The target was an HTH hxlR-type domain-containing protein from the TACK group.

Target sequence: MIDLSSKLRFLFGKGVIETIFYIAEFKKAGYYELYRQGFVVSRQAFSGILKVLEENGIAERKLIENRPPRVEYSLTGKGKEIAASLKHLNGIV

Starting antibody Fv, with each chain numbered sequentially: VH: EVQLQESGPSLVKPSQTLSLTCSVTGDSVTRNAWSWIRKFPGNKLEYMGYIQPFGGTVYHPSLKSRISITRDTSKNQYYLQLNSVTTEDTATYYCASPVEDVWGAGTTVTVSS VL: DIVLTQSPATLSVTPGDSVSLSCRASQSIDKDLHWYQQKSHESPRLLIKYASQLESGIPSRFSGSGSGTDFTLSINSVETEDFGMYFCQQVYMALGTFGGGTKLEIK

In silico complex, binder last:
Amino acid sequence: MIDLSSKLRFLFGKGVIETIFYIAEFKKAGYYELYRQGFVVSRQAFSGILKVLEENGIAERKLIENRPPRVEYSLTGKGKEIAASLKHLNGIV
Amino acid sequence: EVQLQESGPSLVKPSQTLSLTCSVTGDSVTRNAWSWIRKFPGNKLEYMGYIQPFGGTVYHPSLKSRISITRDTSKNQYYLQLNSVTTEDTATYYCASPVEDVWGAGTTVTVSS
Amino acid sequence: DIVLTQSPATLSVTPGDSVSLSCRASQSIDKDLHWYQQKSHESPRLLIKYASQLESGIPSRFSGSGSGTDFTLSINSVETEDFGMYFCQQVYMALGTFGGGTKLEIK
């Protein structure tokens, strides 16, 4: 019997896989770039997804000191492993 | 530079399906979300829906039963289908990129007998 | 649904006047509001992003302010090319709703 982690259940929440796949595909993405893709309809829910991805070491956030300053997200090593596993699963189902 | 161009019929009869094409240049249709927005006579704008980079779609609740947004990655185009049109669907239709903040020139569609 | 109410519906002015256009949201949308200009037979042109960020290539006589529910587009010394329709759009929710527009016309 395999116990399900709350982190695994989170990955299958609305918009989460799409967000991970987008960052993986394009290597990095800005906050508003990601939100305007519309994977979730609520800005609050989307910000929550990014917060959980960062807190769990799946994504990392970097401040780019341009004019105006902006935030970029990229996947960590763990995040890339998760993305690869989800991509493989997507190809099987 | 991203550019968008609408094409399709200017006249559609009631009860038929309105089909429009948006041709995208300067970016891949798979990279961003792509939208359809329409402007009614009297200057009211309605956000109809969009297609996401991985193919998911989101539609305005009032249109959900009649609307379909699809794409063809090989032609770099995306499409609007609106079924069972009435004269109230007469409008100027725009394709748009919410990420790039770019709009097409618009195409006017009249629904009339 | 987030309803945006624009006022006035029409604003008649002489070139050189300074004007303010109002957009009011039915709920707080933070600063998630865009302003567009639309002239006859043209597509909407983005002027202001996120309440106050001037889009590249837009004259500095345009400015935006506000947050929460009350937003203002200001045009300092209106020029003849500025006449047309002005729309606000909330970008707080993914299916962004538009205001009813303000027509800026020559007196």

All structures and binding outcomes here were computed, not measured.

## Variant 1

The variant with VH D101S, VL Y50G and VL Y92K showed far poorer predicted binding. VH Asp101 had formed a salt bridge with target Arg36, VL Tyr50 had packed against target Tyr32, and the VL Tyr92 backbone had hydrogen-bonded to target Tyr35. No reliable pose emerged, and the three mutations could not be judged separately.

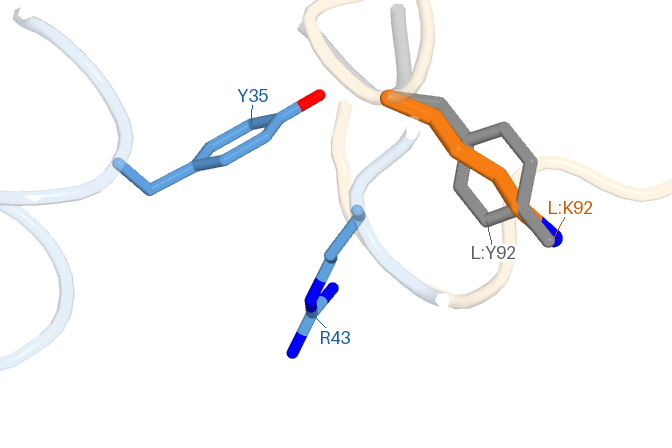
VL Y92K, laid onto the earlier pose near target Tyr35 and Arg43, with the old side chain gray, the new one orange and target residues blue. These views use one predicted model apiece and draw its polar contacts as dashes; the text follows the consensus of the predictions, so the two can differ.

## Variant 2

With VH F54S in place, predicted binding was far weaker than for the starting design. Phe54 in CDR-H2 had nestled against target Glu18, Phe21, Tyr22 and Phe39. The model could not place the variant confidently, probably because a small, polar serine cannot cover this mostly aromatic patch.

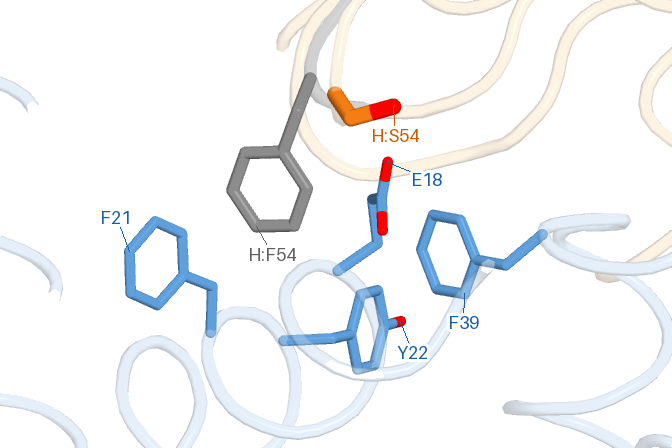
VH F54S, laid onto the earlier pose beside target Glu18, Phe21, Tyr22 and Phe39.

## Variant 3

The VH N32D variant was predicted to perform far worse than the starting design. Asn32 in CDR-H1 had hydrogen-bonded to target Gln37. Aspartate keeps the shape but adds a charge and cannot donate a side-chain hydrogen bond, which may explain why no convincing pose was found.

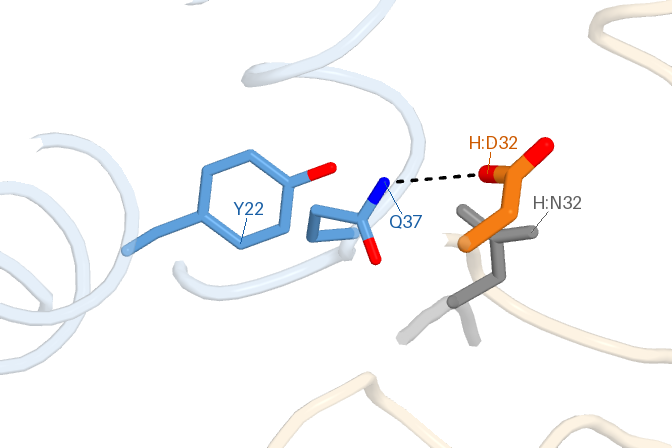
VH N32D with target Tyr22 and Gln37.

## Variant 4

The VH F54Y variant showed far poorer predicted binding. Tyrosine kept the ring that had touched target Phe21, Tyr22 and Phe39, yet the pose became uncertain. Together with the serine result, this suggested a snug site that needs a ring but cannot accommodate an extra hydroxyl.

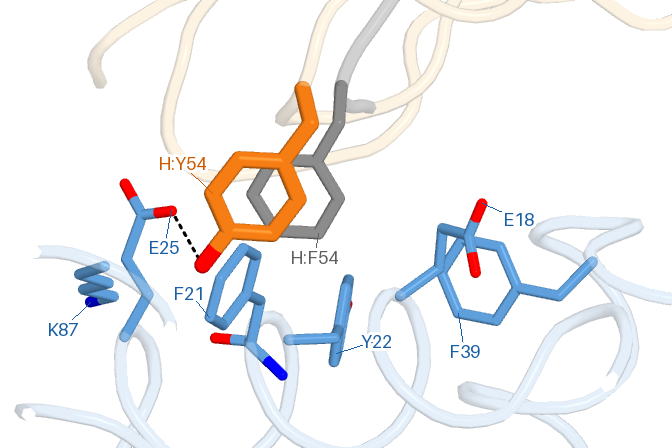
VH F54Y with target Glu18, Phe21, Tyr22, Glu25, Phe39 and Lys87.

## Variant 5

With VH R31K, P98A and V99I in place, modelled binding was far weaker. Arg31 had touched target Phe26 and made a backbone hydrogen bond to target Tyr22. In CDR-H3, the Pro98 backbone had bonded to target Arg36, while Val99 lay against target Glu33 and Arg36. Modest as the mutations looked, together they left no dependable pose and no identifiable culprit.

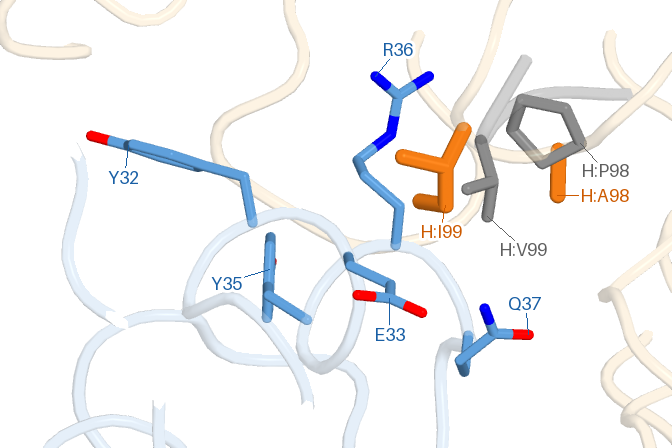
VH V99I and P98A, laid onto the earlier pose near target Tyr32, Glu33, Tyr35, Arg36 and Gln37.

## Variant 6

The variant with VH A33G, VL Y50F and VL Y92D performed far worse in the prediction. VH Ala33 had rested on target Gln37 and bonded to it through its backbone, while the two VL tyrosines had contacted target Tyr32 and Tyr35. Losing the alanine methyl or adding a charge could have mattered, but the pose was too uncertain to tell.

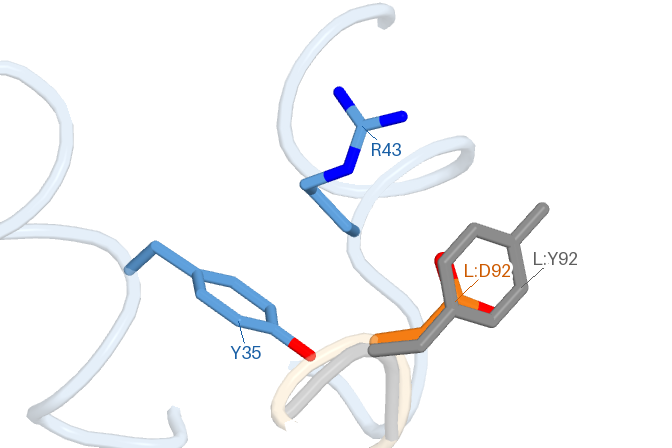
VL Y92D with target Tyr35 and Arg43.

## Variant 7

The VH Y50L variant showed better predicted binding. Tyr50 in CDR-H2 had packed on target Gly38 and hydrogen-bonded to its backbone, whereas leucine only grazed target Gln37. However, VH Asn32 gained a hydrogen bond to target Tyr22, so the smaller side chain may have let the heavy chain settle more favorably. Y50L was carried forward.

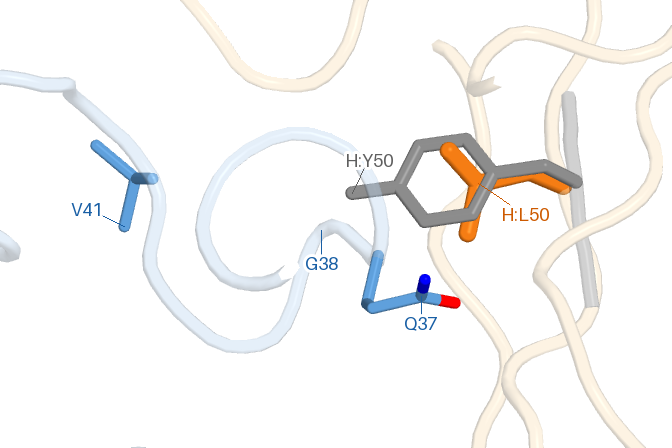
VH Y50L with target Gln37, Gly38 and Val41.

## Variant 8

With VH A33L, P53N and F54L in place, predicted binding was far weaker than for the best design so far. Ala33 had contacted target Gln37, Pro53 had packed against target Tyr22, Gln37 and Phe39, and Phe54 had covered the adjoining aromatic patch. No credible pose remained. Losing both rings plausibly hurt, though no mutation was isolated.

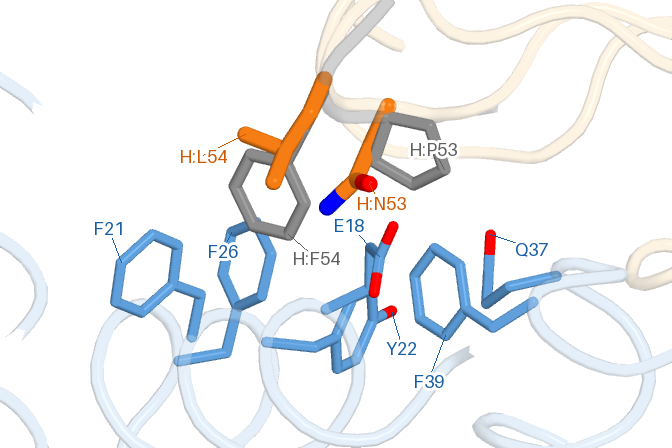
VH P53N and F54L, laid onto the earlier pose near target Glu18, Phe21, Tyr22, Phe26, Gln37 and Phe39.

## Variant 9

The VH D101F variant was predicted to perform far worse than the best design so far. Asp101 in CDR-H3 had paired with the positive charge of target Arg36, while phenylalanine found no lasting contact. In this background, the salt bridge was apparently lost with nothing to replace it.

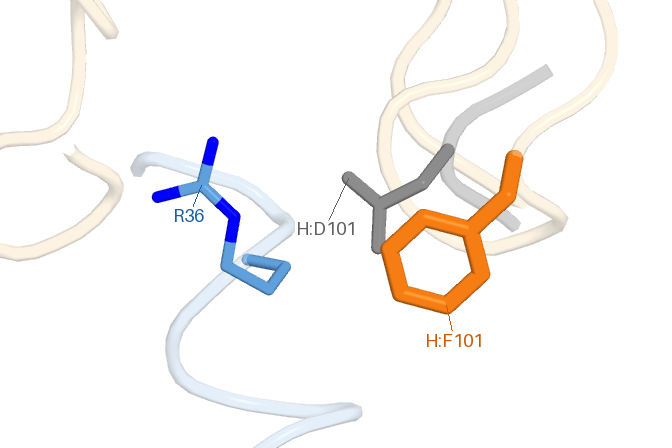
VH D101F with target Arg36.

## Variant 10

The VH R31N variant showed far poorer predicted binding. Asparagine still touched target Phe26, as arginine had, but neighboring VH Asn32 lost its hydrogen bond to target Tyr22. The long arginine side chain may have helped hold CDR-H1 in position.

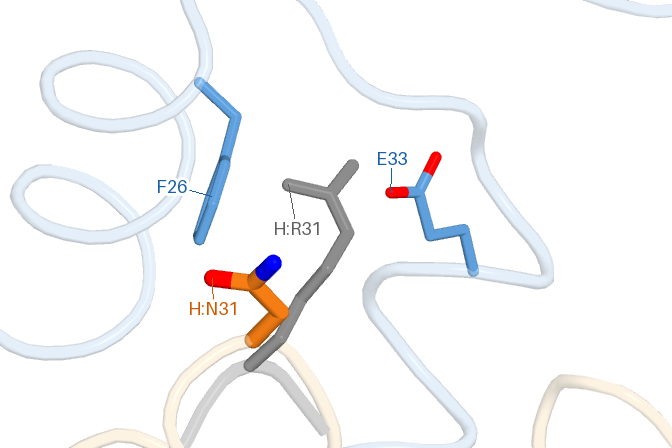
VH R31N with target Phe26 and Glu33.

## Variant 11

With VH A33V in place, modelled binding was far weaker. Ala33 had sat close enough to target Gln37 for both packing and a backbone hydrogen bond. The variant could not be placed reliably, perhaps because branched valine crowded that approach. The earlier leucine variant fitted this reading, although it carried other mutations.

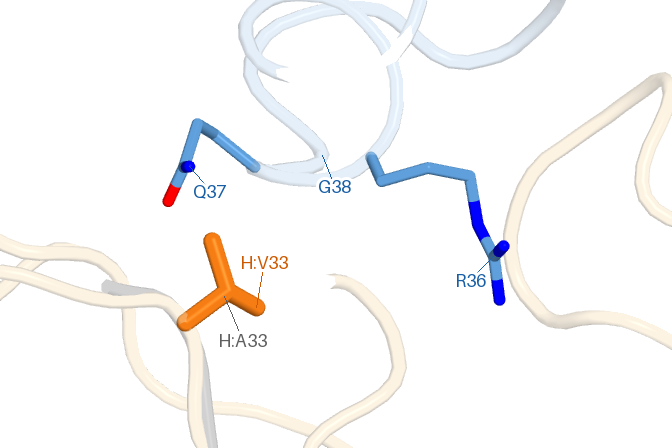
VH A33V, laid onto the earlier pose near target Arg36, Gln37 and Gly38.

## Variant 12

The variant with VH R31L and VL Y92H performed far worse in the prediction. VH Arg31 had leaned on target Phe26, while VL Tyr92 had packed on target Arg43 and made backbone hydrogen bonds to Tyr35 and Arg43. The new pose was unreliable. Losing the arginine was a reasonable suspect after R31N, but histidine could also have contributed.

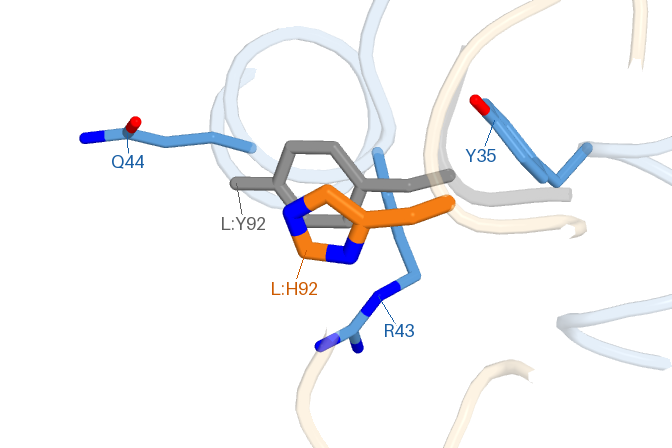
VL Y92H with target Tyr35, Arg43 and Gln44.

## Variant 13

The variant with VL D32Y and Y92Q showed better predicted binding. In CDR-L1, Asp32 had formed a salt bridge with target Arg43; tyrosine gave that up but packed against both Arg43 and target Tyr32. In CDR-L3, Gln92 lost the packing on Arg43 but kept both backbone hydrogen bonds. VH Gln52 also gained contact with target Gly38.

Aromatic rings sit well against arginine's flat guanidinium group, so broader packing may have outweighed the lost charge pair. Neither mutation was tested alone, and both were kept.

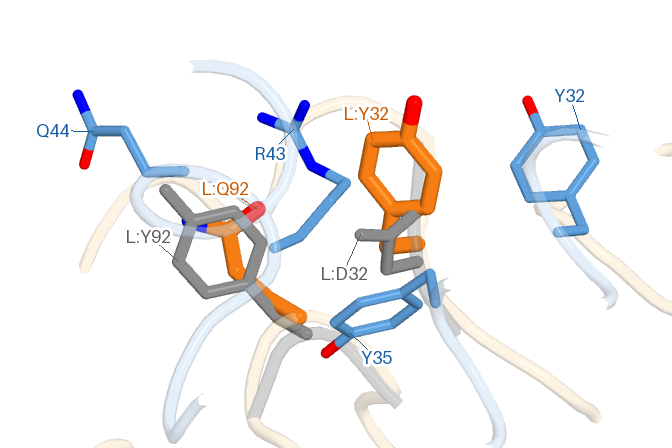
VL Y92Q and D32Y with target Tyr32, Tyr35, Arg43 and Gln44.

## Variant 14

With VH Q52N in place, predicted binding was about the same as for the best design so far. The shorter amide still touched target Phe39 but lost its packing and hydrogen bond with target Gly38. VH Leu50 picked up contact with Gly38, possibly compensating. The mutation was not adopted from this variant.

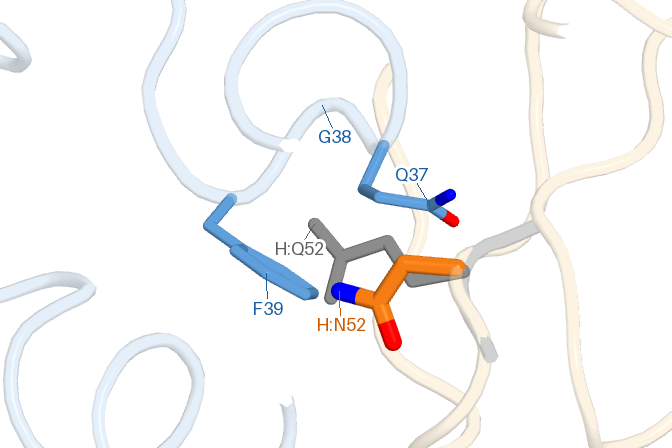
VH Q52N with target Gln37, Gly38 and Phe39.

## Variant 15

The VL Y50F variant was predicted to perform better than the best design so far. This CDR-L2 ring still packed on target Tyr32, but its surroundings shifted. VH Asp101 traded its salt bridge with target Arg36 for a hydrogen bond to target Tyr32, and VL His34 lost a hydrogen bond to Arg36. VH Pro98 and Val99 gained packing on target Arg36 and Glu33, respectively.

Removing the hydroxyl may have let CDR-H3 fit more closely. Y50F was kept, and its success here suggested that it had not been the main problem in variant 6.

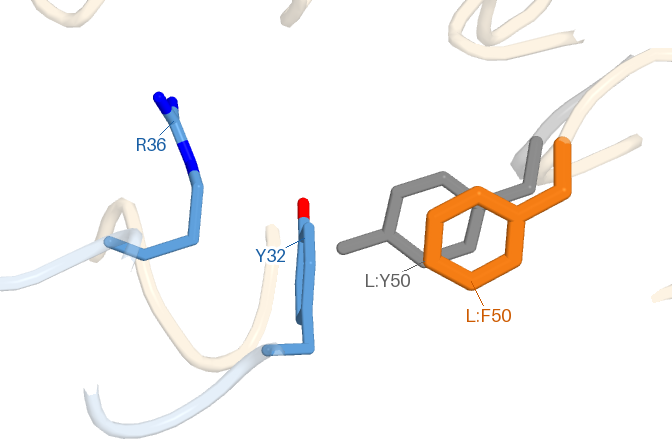
VL Y50F with target Tyr32 and Arg36.

## Variant 16

The VH D101Y variant showed poorer predicted binding. Asp101 had touched and hydrogen-bonded to target Tyr32, whereas tyrosine made no persistent contact. The new packing by VH Pro98 and Val99 disappeared, as did a salt bridge between VH Arg31 and target Glu33, suggesting that the heavy chain had shifted.

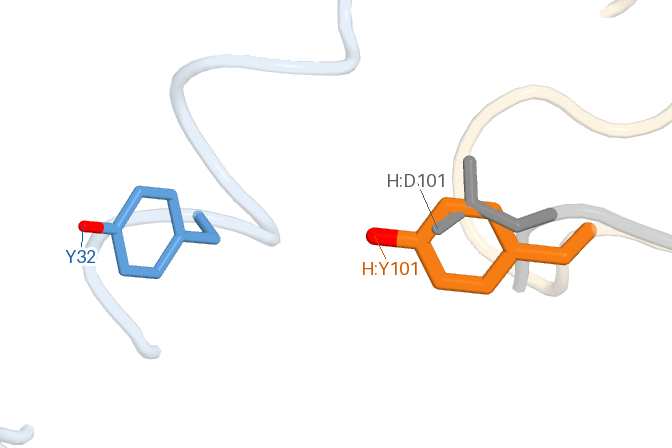
VH D101Y with target Tyr32.

## Variant 17

With VH W34R, Q52N and D101F in place, predicted binding was stronger than for the best design so far. Position 34 made no steady target contact as either residue. Asn52 again gave up target Gly38 and retained Phe39, while Phe101 packed on target Tyr32 without aspartate's hydrogen bond. VH Arg31 gained a hydrogen bond to target Tyr22, and a backbone bond to target Arg36 was gained by VL Met93 and lost by VH Pro98.

Unlike in variant 9, D101F no longer cost a salt bridge, which may explain why it was tolerated. The gain could not be assigned to one mutation, and all three were kept.

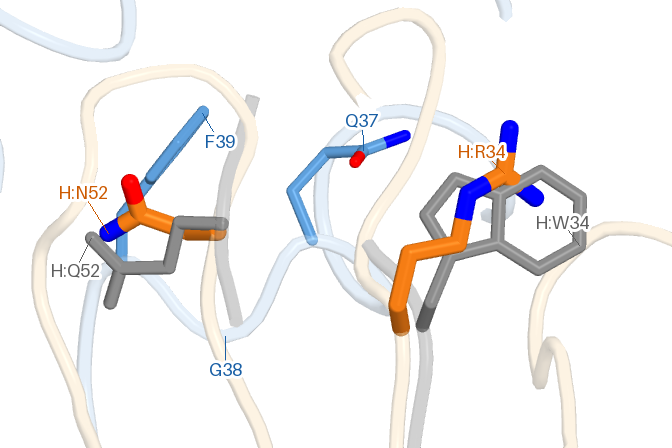
VH Q52N and W34R with target Gln37, Gly38 and Phe39.

## What the predictions favor

Variant 17 was the best overall, with a confidently modelled interface and far better predicted binding than the start. It carried VH W34R, Y50L, Q52N and D101F, plus VL D32Y, Y50F and Y92Q.

Final design: VH: EVQLQESGPSLVKPSQTLSLTCSVTGDSVTRNARSWIRKFPGNKLEYMGLINPFGGTVYHPSLKSRISITRDTSKNQYYLQLNSVTTEDTATYYCASPVEFVWGAGTTVTVSS VL: DIVLTQSPATLSVTPGDSVSLSCRASQSIDKYLHWYQQKSHESPRLLIKFASQLESGIPSRFSGSGSGTDFTLSINSVETEDFGMYFCQQVQMALGTFGGGTKLEIK

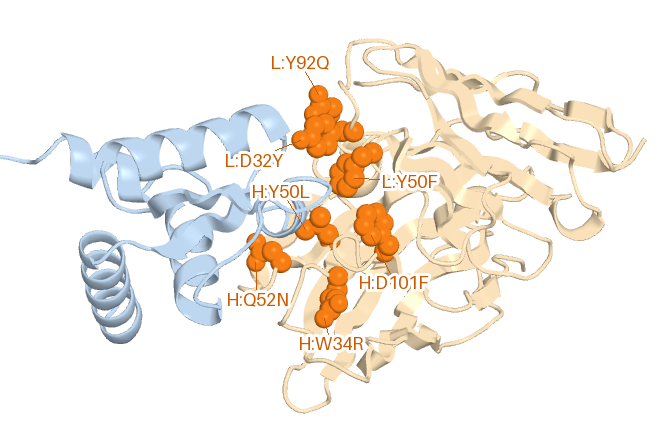
The final complex, with the target pale blue, the binder pale orange and side chains that differ from the start as orange spheres.

On the heavy chain, the predictions favor phenylalanine at 54, beside Pro53, against the aromatic patch of target Phe21, Tyr22 and Phe39. CDR-H1 did best with long, positive Arg31 reaching target Tyr22, Phe26 and Glu33, a neutral amide at 32, and small Ala33 against target Gln37. Near the target's Gly38 loop, leucine was preferred to tyrosine at VH 50, and either amide served at VH 52.

Around target Tyr32 and Arg43, the predictions favor rings at VL 50 and VL 32, the latter tested only with VL Gln92. VL 91 to 94 supplied backbone hydrogen bonds to target Tyr35, Arg36, Val41 and Arg43, so that loop's shape looks worth preserving. Phenylalanine at VH 101 suited only the final combination.

The changes to avoid are serine or tyrosine at VH 54, aspartate at VH 32, extra bulk at VH 33, replacing VH Arg31, and removing VH Asp101 while it still pairs with target Arg36.